# Side-chain replacements in a minibinder against a cupin domain

A tyrosine on a loop of the target, a cupin type-2 domain-containing protein, lay between two helices of a 74-residue minibinder in the starting model. Around it were prolines, a nonpolar patch and a rim of charged side chains. All structures and outcomes here were computed, so experiments might show different effects on binding.

Target sequence: MSGKEPYASEDEFKKRVIHYPQVPLTELVPGSNSHLVFGERAMVSFLTMSANSYFPPHRHEAEQIMTVIEGYMDEIIEGKLYRVKKGDVIILPSNIEHGGRLREVDCKVIDIFIPPREDYREKYLKTLEKAKKGKN

Starting binder: SRPLTPEERERERQILLASLRKNFAWRENNDDLSAAQKRQYFEDLKRLIEFWLRRYVGDEEIEEVLRKVERRLA

Structure prediction before any mutation:
Amino acid sequence: MSGKEPYASEDEFKKRVIHYPQVPLTELVPGSNSHLVFGERAMVSFLTMSANSYFPPHRHEAEQIMTVIEGYMDEIIEGKLYRVKKGDVIILPSNIEHGGRLREVDCKVIDIFIPPREDYREKYLKTLEKAKKGKN
Amino acid sequence: SRPLTPEERERERQILLASLRKNFAWRENNDDLSAAQKRQYFEDLKRLIEFWLRRYVGDEEIEEVLRKVERRLA
Repeated sequence: MSGKEPYASEDEFKKRVIHYPQVPLTELVPGSNSHLVFGERAMVSFLTMSANSYFPPHRHEAEQIMTVIEGYMDEIIEGKLYRVKKGDVIILPSNIEHGGRLREVDCKVIDIFIPPREDYREKYLKTLEKAKKGKN
Repeated sequence: SRPLTPEERERERQILLASLRKNFAWRENNDDLSAAQKRQYFEDLKRLIEFWLRRYVGDEEIEEVLRKVERRLA
């Protein structure tokens, strides 16, 4: 009795803790698939980008902090190529134009967006809806 | 930083071209995109093509994809 540590119940745990590999994959664009996790003021994307993919430049209001966790790629930022690899952190301020090119290996990154990207939330909700239909 | 051999350059050109065609088809055939989203995604694709076409001046196959995108945006 005394000395029992106050671990959360399973219900309390599930409310706050997400095992991201179990989140259904959302295809963001061809060659780009992510487990999307949403907080209140930020979101996290666990992204795999396929080898030999080219990602068109785009911009968004959310600041993006991209961490390369596996592989390497060329990030295109304001018309310049940045070769980034495992351990690099890329800071993409609000509305900066950026895209990418994948070389011969897949690249895995963790993206943080502040605030959450609402266009990604819409894609995520569609992914969940399709996953629910597939179970029926 | 070393210069690509002609074979390496052609391989990279083919990879780029395949990616451009895949990006076009995905946008064209995606029923989950609104009209506004499709337009934005095609505008983004146009900028990608323009950025890389500078490396492949006069390439008819890449220019063909650009023309298809431009017609889609017209």

The binder's L16, S19, L48 and W52 surrounded that tyrosine, target Y54. Binder W26 covered the target stretch from E27 to P30, and binder F51 rested against target I76, G79 and L81. At the rim, binder E12, D32 and R47 formed salt bridges with target R103, K130 and E97, respectively. Each round made replacements in the best design so far and was compared with it.

## 1. D32N/F51D

With D32N/F51D in place, the binder was predicted to bind far worse than the starting design, which was kept. No reliable pose emerged. D32N removed the charge that had paired with target K130, while F51D put a carboxylate where a ring had covered target I76, G79 and L81. Burying charge against nonpolar groups is costly, but either replacement could have contributed.

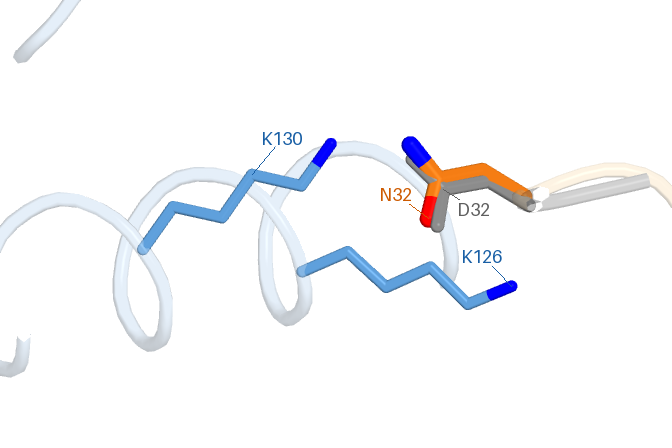
D32N near target K126 and K130, with the variant laid onto the earlier pose (old side chain gray, new one orange, target residues blue). Each close-up shows one of several predicted models, with close polar atoms joined by dashes; only those that persist from model to model count as bonds in the text.

## 2. K22A/L48V

Per the model, K22A/L48V probably impaired recognition of the target severely, and the pair was discarded. Binder K22 had leaned on target P30, and binder L48 had lain along target Y54 through P57. Both replacements shortened side chains that supplied nonpolar contact, though without a dependable pose their effects could not be traced.

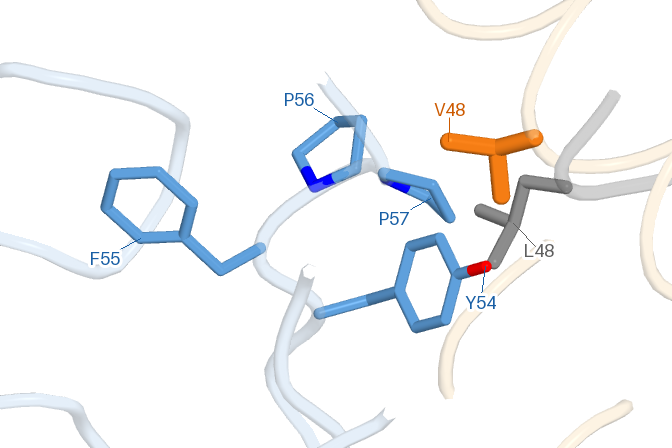
L48V beside target Y54, F55, P56 and P57.

## 3. L16H/Y41N/L48A

The L16H/Y41N/L48A variant was a drop, predicted to bind worse. Binder H16 left target Y54 and only grazed R101, binder N41 lost the tyrosine's hydrogen bond to target K123, and binder A48 reached only target P56. Binder N23 and Q37 gained contacts, but the thinner cover over the Y54 loop plausibly outweighed them. A pose survived with alanine at 48, so side-chain size there could not alone explain round 2.

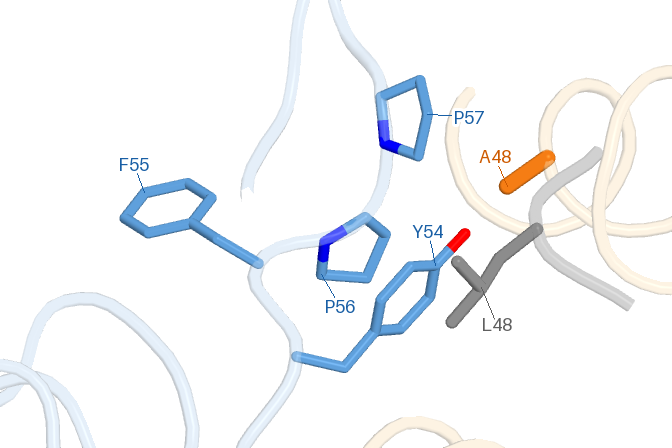
L48A beside target Y54, F55, P56 and P57.

## 4. L4R/S19N/Q40R

With L4R/S19N/Q40R in place, the modelled binder fell far short of the starting design and was set aside. It could not be placed reliably. Of the replaced residues, only S19 had held steady contact, lying against target Y54 and hydrogen bonding to its backbone. Asparagine may have been too bulky there, although the added arginines could also have mattered.

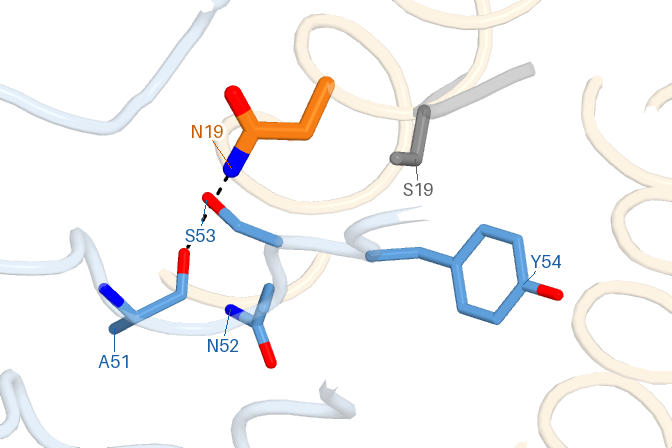
S19N beside target A51, N52, S53 and Y54.

## 5. Y41H

Per the model, Y41H probably enhanced recognition of the target, and it was carried forward. Histidine on the binder's second helix kept the hydrogen bond to target K123. Binder N23 gained contact with target P30, D32 settled against target K130, and Q37 bonded to target E122, while hydrogen bonds involving binder S19, N23 and D32 were lost. The shorter ring perhaps let the binder seat differently while still accepting a bond from the lysine.

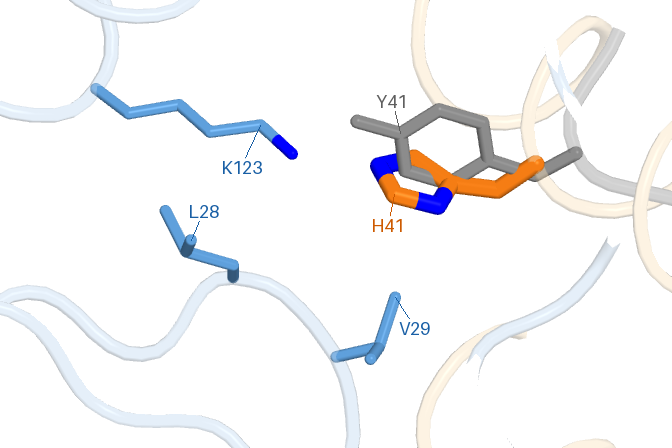
Y41H near target L28, V29 and K123.

## 6. E12W/N23M/L48M

The E12W/N23M/L48M variant was dropped, with much poorer predicted binding than the Y41H design and no trustworthy pose. Tryptophan could not reproduce binder E12's salt bridge with target R103. Flexible methionines meanwhile replaced the residues facing target P30 and the Y54 loop. Nothing separated the lost charge pair from a possible change in fit.

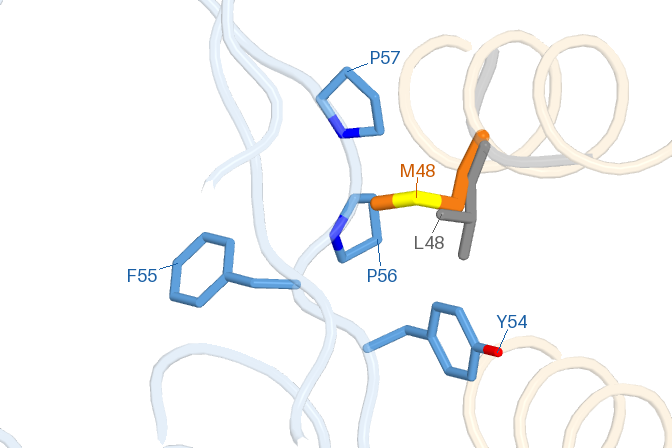
L48M beside target Y54 through P57, with the variant laid onto the earlier pose.

## 7. E12K/W52Y

With E12K/W52Y in place, the binder was predicted to underperform the best design so far by a wide margin, and was rejected. Its position on the target was unresolved. E12K put a positive charge where glutamate had paired with target R103. W52Y shrank a ring system that had spanned target Y54, I76, L81 and R101. Repulsion and reduced burial were both plausible causes.

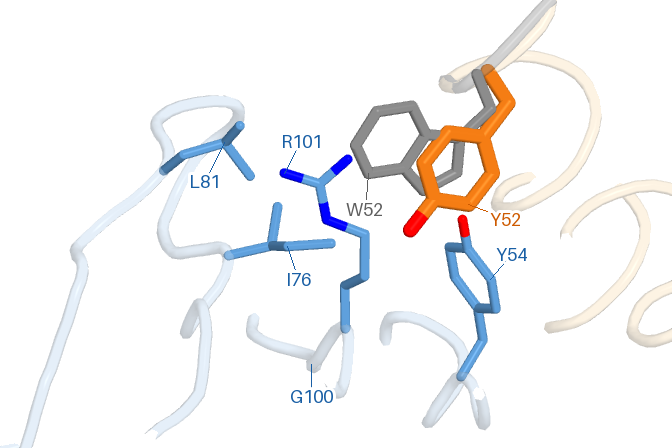
W52Y among target Y54, I76, L81, G100 and R101, with the variant laid onto the earlier pose.

## 8. L16F/R27K/F51L

Per the model, L16F/R27K/F51L probably weakened recognition greatly, so it went no further. Binder F16 still met target Y54, and binder K27 lost only glancing contacts. Binder L51 touched target P57 and G79 but no longer reached I76 or L81, suggesting that leucine covered this patch less well than a flat ring. Despite some new hydrogen bonds, the binder also lost K22's contact with target P30 and H41's bond to target K123.

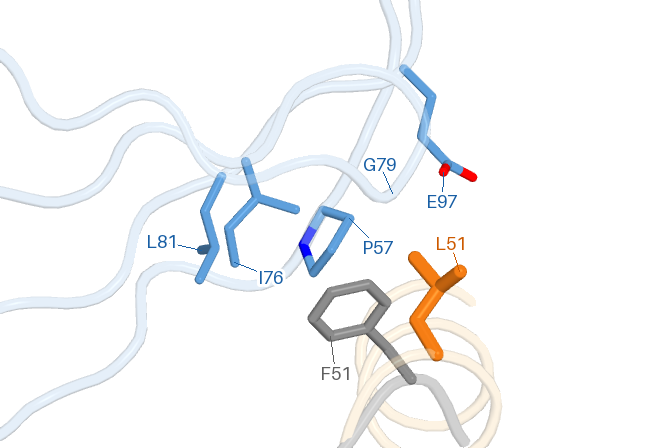
F51L near target P57, I76, G79, L81 and E97.

## 9. H41W/R47E

The H41W/R47E variant was another drop, expected to bind far worse. No credible complex was obtained. Tryptophan lacks the acceptor nitrogen that histidine could offer target K123, and R47E turned the salt bridge with target E97 into a pairing of like charges. Both replacements on the second helix thus removed a complementary polar partner.

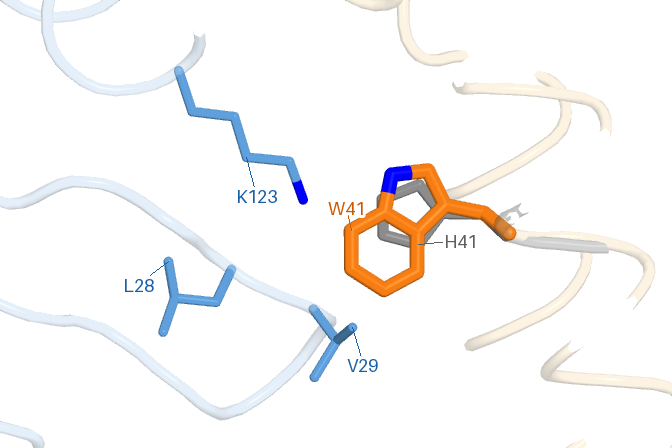
H41W near target L28, V29 and K123, with the variant laid onto the earlier pose.

## 10. E12M/L16W

With E12M/L16W in place, the modelled binder trailed the best design so far badly and was not kept. It adopted a different pose. Binder M12 lay against target V29, P30, Y54 and P56, in place of the glutamate's pairing with R103, and binder W16 met target Y54 and P56. The greasier first helix had apparently been drawn onto the nonpolar loops, at the expense of the original arrangement.

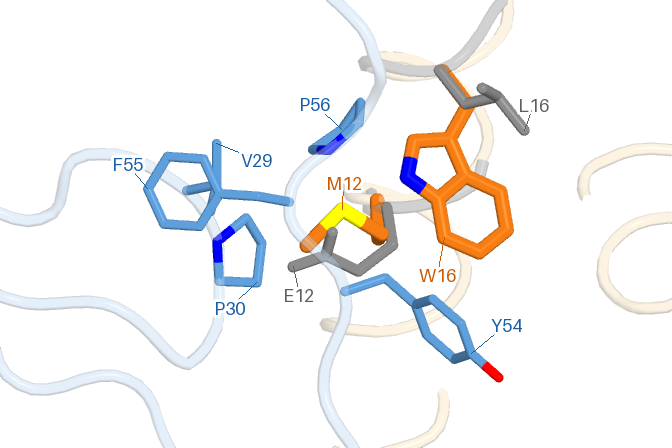
E12M/L16W near target V29, P30, Y54, F55 and P56, with the old binder laid onto the new pose.

## 11. N23H/D44N/R55E

Per the model, N23H/D44N/R55E probably improved recognition, and all three replacements were carried forward. Where asparagine had touched only target P30, binder H23 lay against V29, P30 and P56 and hydrogen bonded to the Y54 backbone. A flat, polar ring seemed well suited to this gap between prolines. Binder N44 firmed up a faint contact with target H58, while position 55 stayed clear of the target. H23 was the most visible change, but its share of the gain was not isolated.

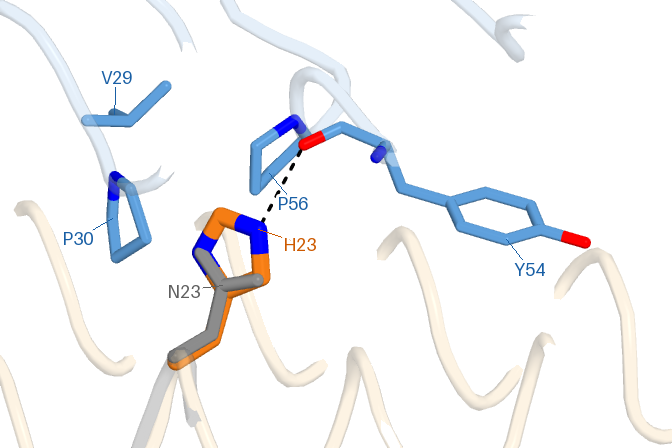
N23H among target V29, P30, Y54 and P56.

## 12. L45F

The L45F variant was dropped for far worse predicted binding than the round 11 design. Phenylalanine pressed against target P56, which leucine had only brushed. However, binder K22 lost target P30, H41 lost target K123, and F51 lost target L81. The larger ring probably acted as a wedge, gaining a local contact while displacing distant ones.

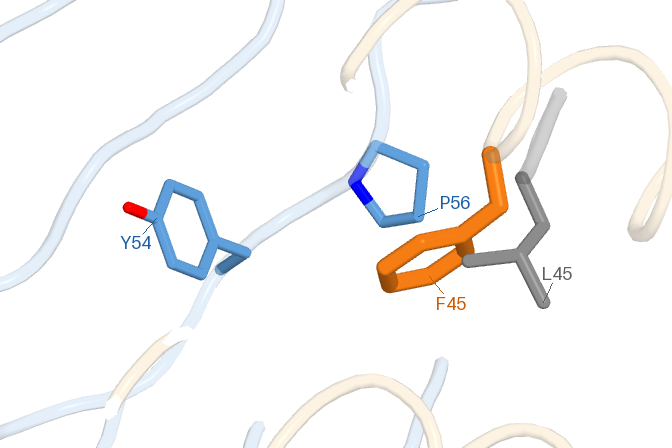
L45F beside target Y54 and P56.

## 13. L16V/N44D/V65I

With L16V/N44D/V65I in place, the binder was computed to lag far behind the best design so far, and was discarded. Binder V16 still touched target Y54, D44 still touched target H58, and position 65 on the third helix remained outside the interface. Yet the contacts of binder K22, H41 and F51 that had vanished in round 12 vanished again. The local contacts did not explain that shift.

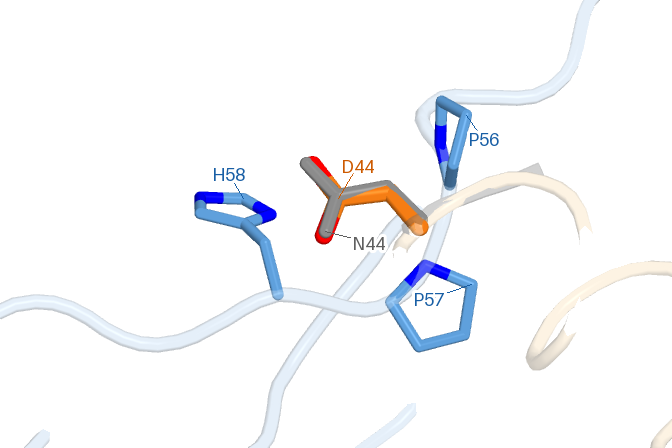
N44D beside target P56, P57 and H58.

## 14. F51Y

Per the model, F51Y probably damaged recognition heavily, so phenylalanine stayed. The tyrosine held no steady contact with the target, abandoning I76, G79 and L81. Binder W52 lost target Y54, and K22 and H41 lost their partners too, although S19, N44 and L45 gained contacts along the loop. Since a hydroxyl was the only addition, the nonpolar patch likely offered it neither room nor a hydrogen-bonding partner.

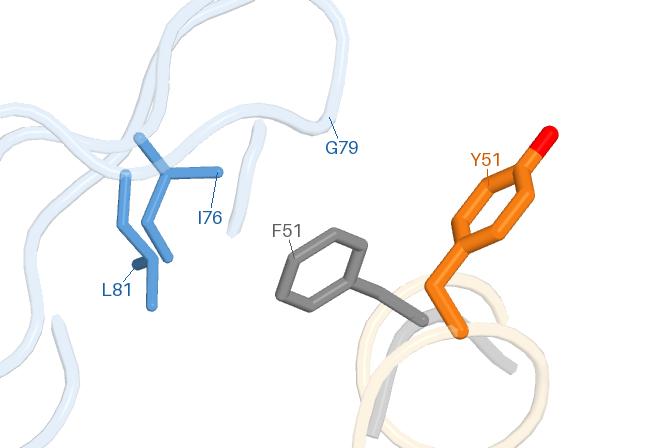
F51Y near target I76, G79 and L81.

## 15. E12R/I15N/D32E

The E12R/I15N/D32E variant was a drop, with much worse expected binding and no settled pose. E12R set arginine against target R103, and I15N removed the nonpolar side chain that had rested on target N52. D32E kept the charge facing target K126 and K130 but lengthened its reach. Repulsion at position 12 would fit round 7, though the other replacements clouded that reading.

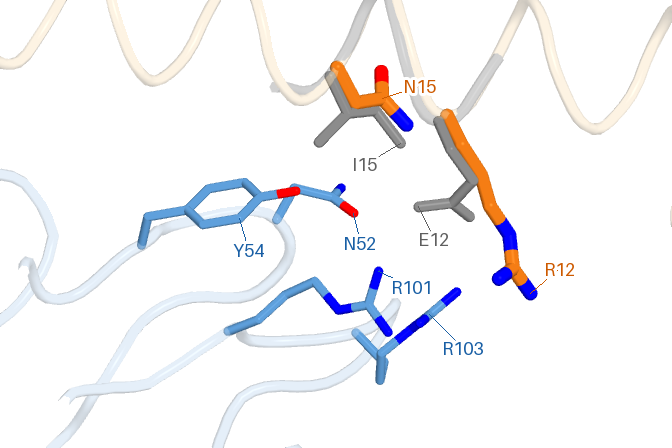
E12R/I15N near target N52, Y54, R101 and R103, with the variant laid onto the earlier pose.

## 16. E12D/K22H/R47L

With E12D/K22H/R47L in place, the binder was predicted to perform far below the best design so far, and was rejected. The model could not position it with confidence. Aspartate kept the charge at 12 but may have been too short to reach target R103. Histidine replaced the long lysine chain beside target P30, and leucine at 47 could not pair with target E97.

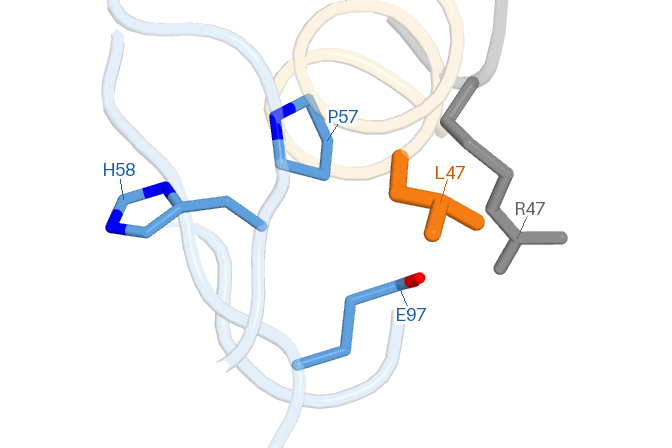
R47L near target P57, H58 and E97, with the variant laid onto the earlier pose.

## 17. R27I/V57P

Per the model, R27I/V57P probably strengthened recognition, and both replacements were kept. Binder R27 had only skimmed target V29, P30 and P56, and neither new residue made steady contact. Binder W52 even lost its contact with target I76, so the interface did not account for the gain. Proline may have stiffened the loop after the binder's second helix, but it was not tested alone.

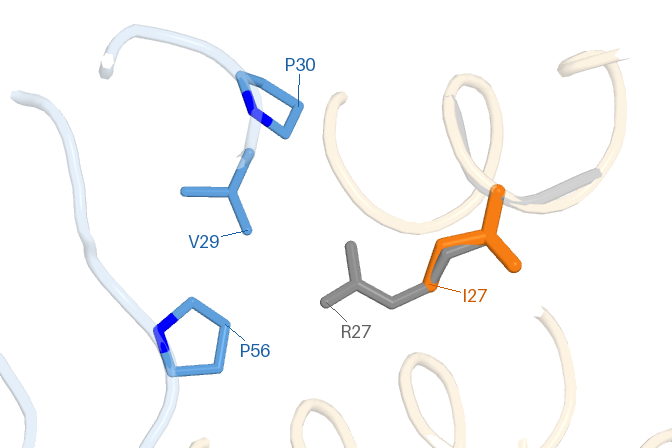
R27I near target V29, P30 and P56.

## 18. E12R/S19T/H23N

The E12R/S19T/H23N variant was dropped, being predicted to bind far worse than the round 17 design. It yielded no reliable pose. Arginine again replaced the partner of target R103, threonine added a methyl group beside target Y54, and H23N removed the ring between target P30 and P56. Earlier designs had held a pose with N23, so that reversal alone seemed an unlikely explanation.

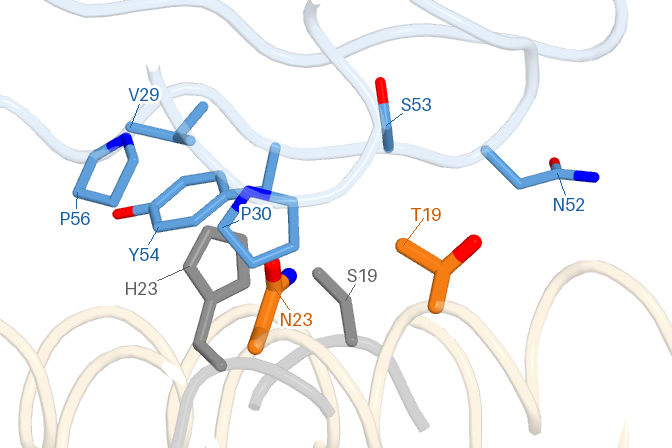
H23N/S19T near target V29, P30, N52, S53, Y54 and P56.

## What the predictions favor

The best design overall came from round 17 and carried N23H/R27I/Y41H/D44N/R55E/V57P. It had a confidently modelled interface and was predicted to bind far better than the start.

Final binder: SRPLTPEERERERQILLASLRKHFAWIENNDDLSAAQKRQHFENLKRLIEFWLREYPGDEEIEEVLRKVERRLA

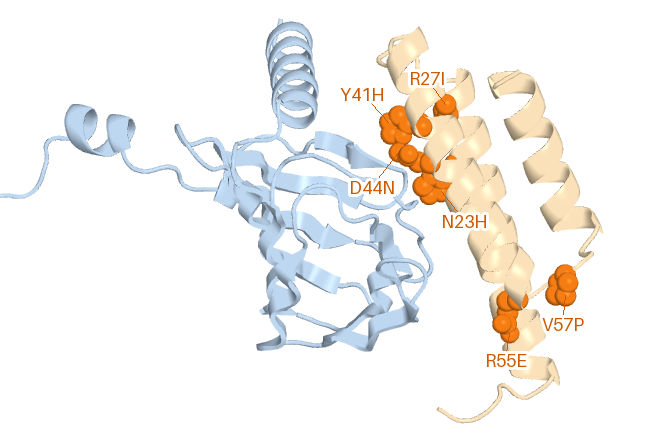
The final complex, with the target pale blue, the binder pale orange and side chains that differ from the start shown as orange spheres.

The predictions favored close nonpolar cover of target Y54 and its neighboring prolines: leucines at binder positions 16 and 48, a small serine at 19 and tryptophan at 52. Position 51 wanted phenylalanine against target I76, G79 and L81. Binder H23 supplied both a flat surface and a backbone hydrogen bond, with K22 and the never-replaced W26 alongside it on target P30. Binder I15 and N44 extended the interface to target N52 and H58. Histidine was preferred to tyrosine at binder position 41, although its bond to target K123 was not among the final model's steady contacts.

At the rim, the favored designs kept complementary charges: binder E12 for target R103, D32 for target K130 and R47 for target E97. Every variant that altered one of these fared far worse, but always with other replacements present. The clearest things to avoid, each tested alone, were a bulky ring at binder position 45 and a hydroxyl on the ring at 51. More tentatively, the predictions argued against like charges across the rim, smaller side chains in the nonpolar core, and extra greasy bulk at binder positions 12 and 16.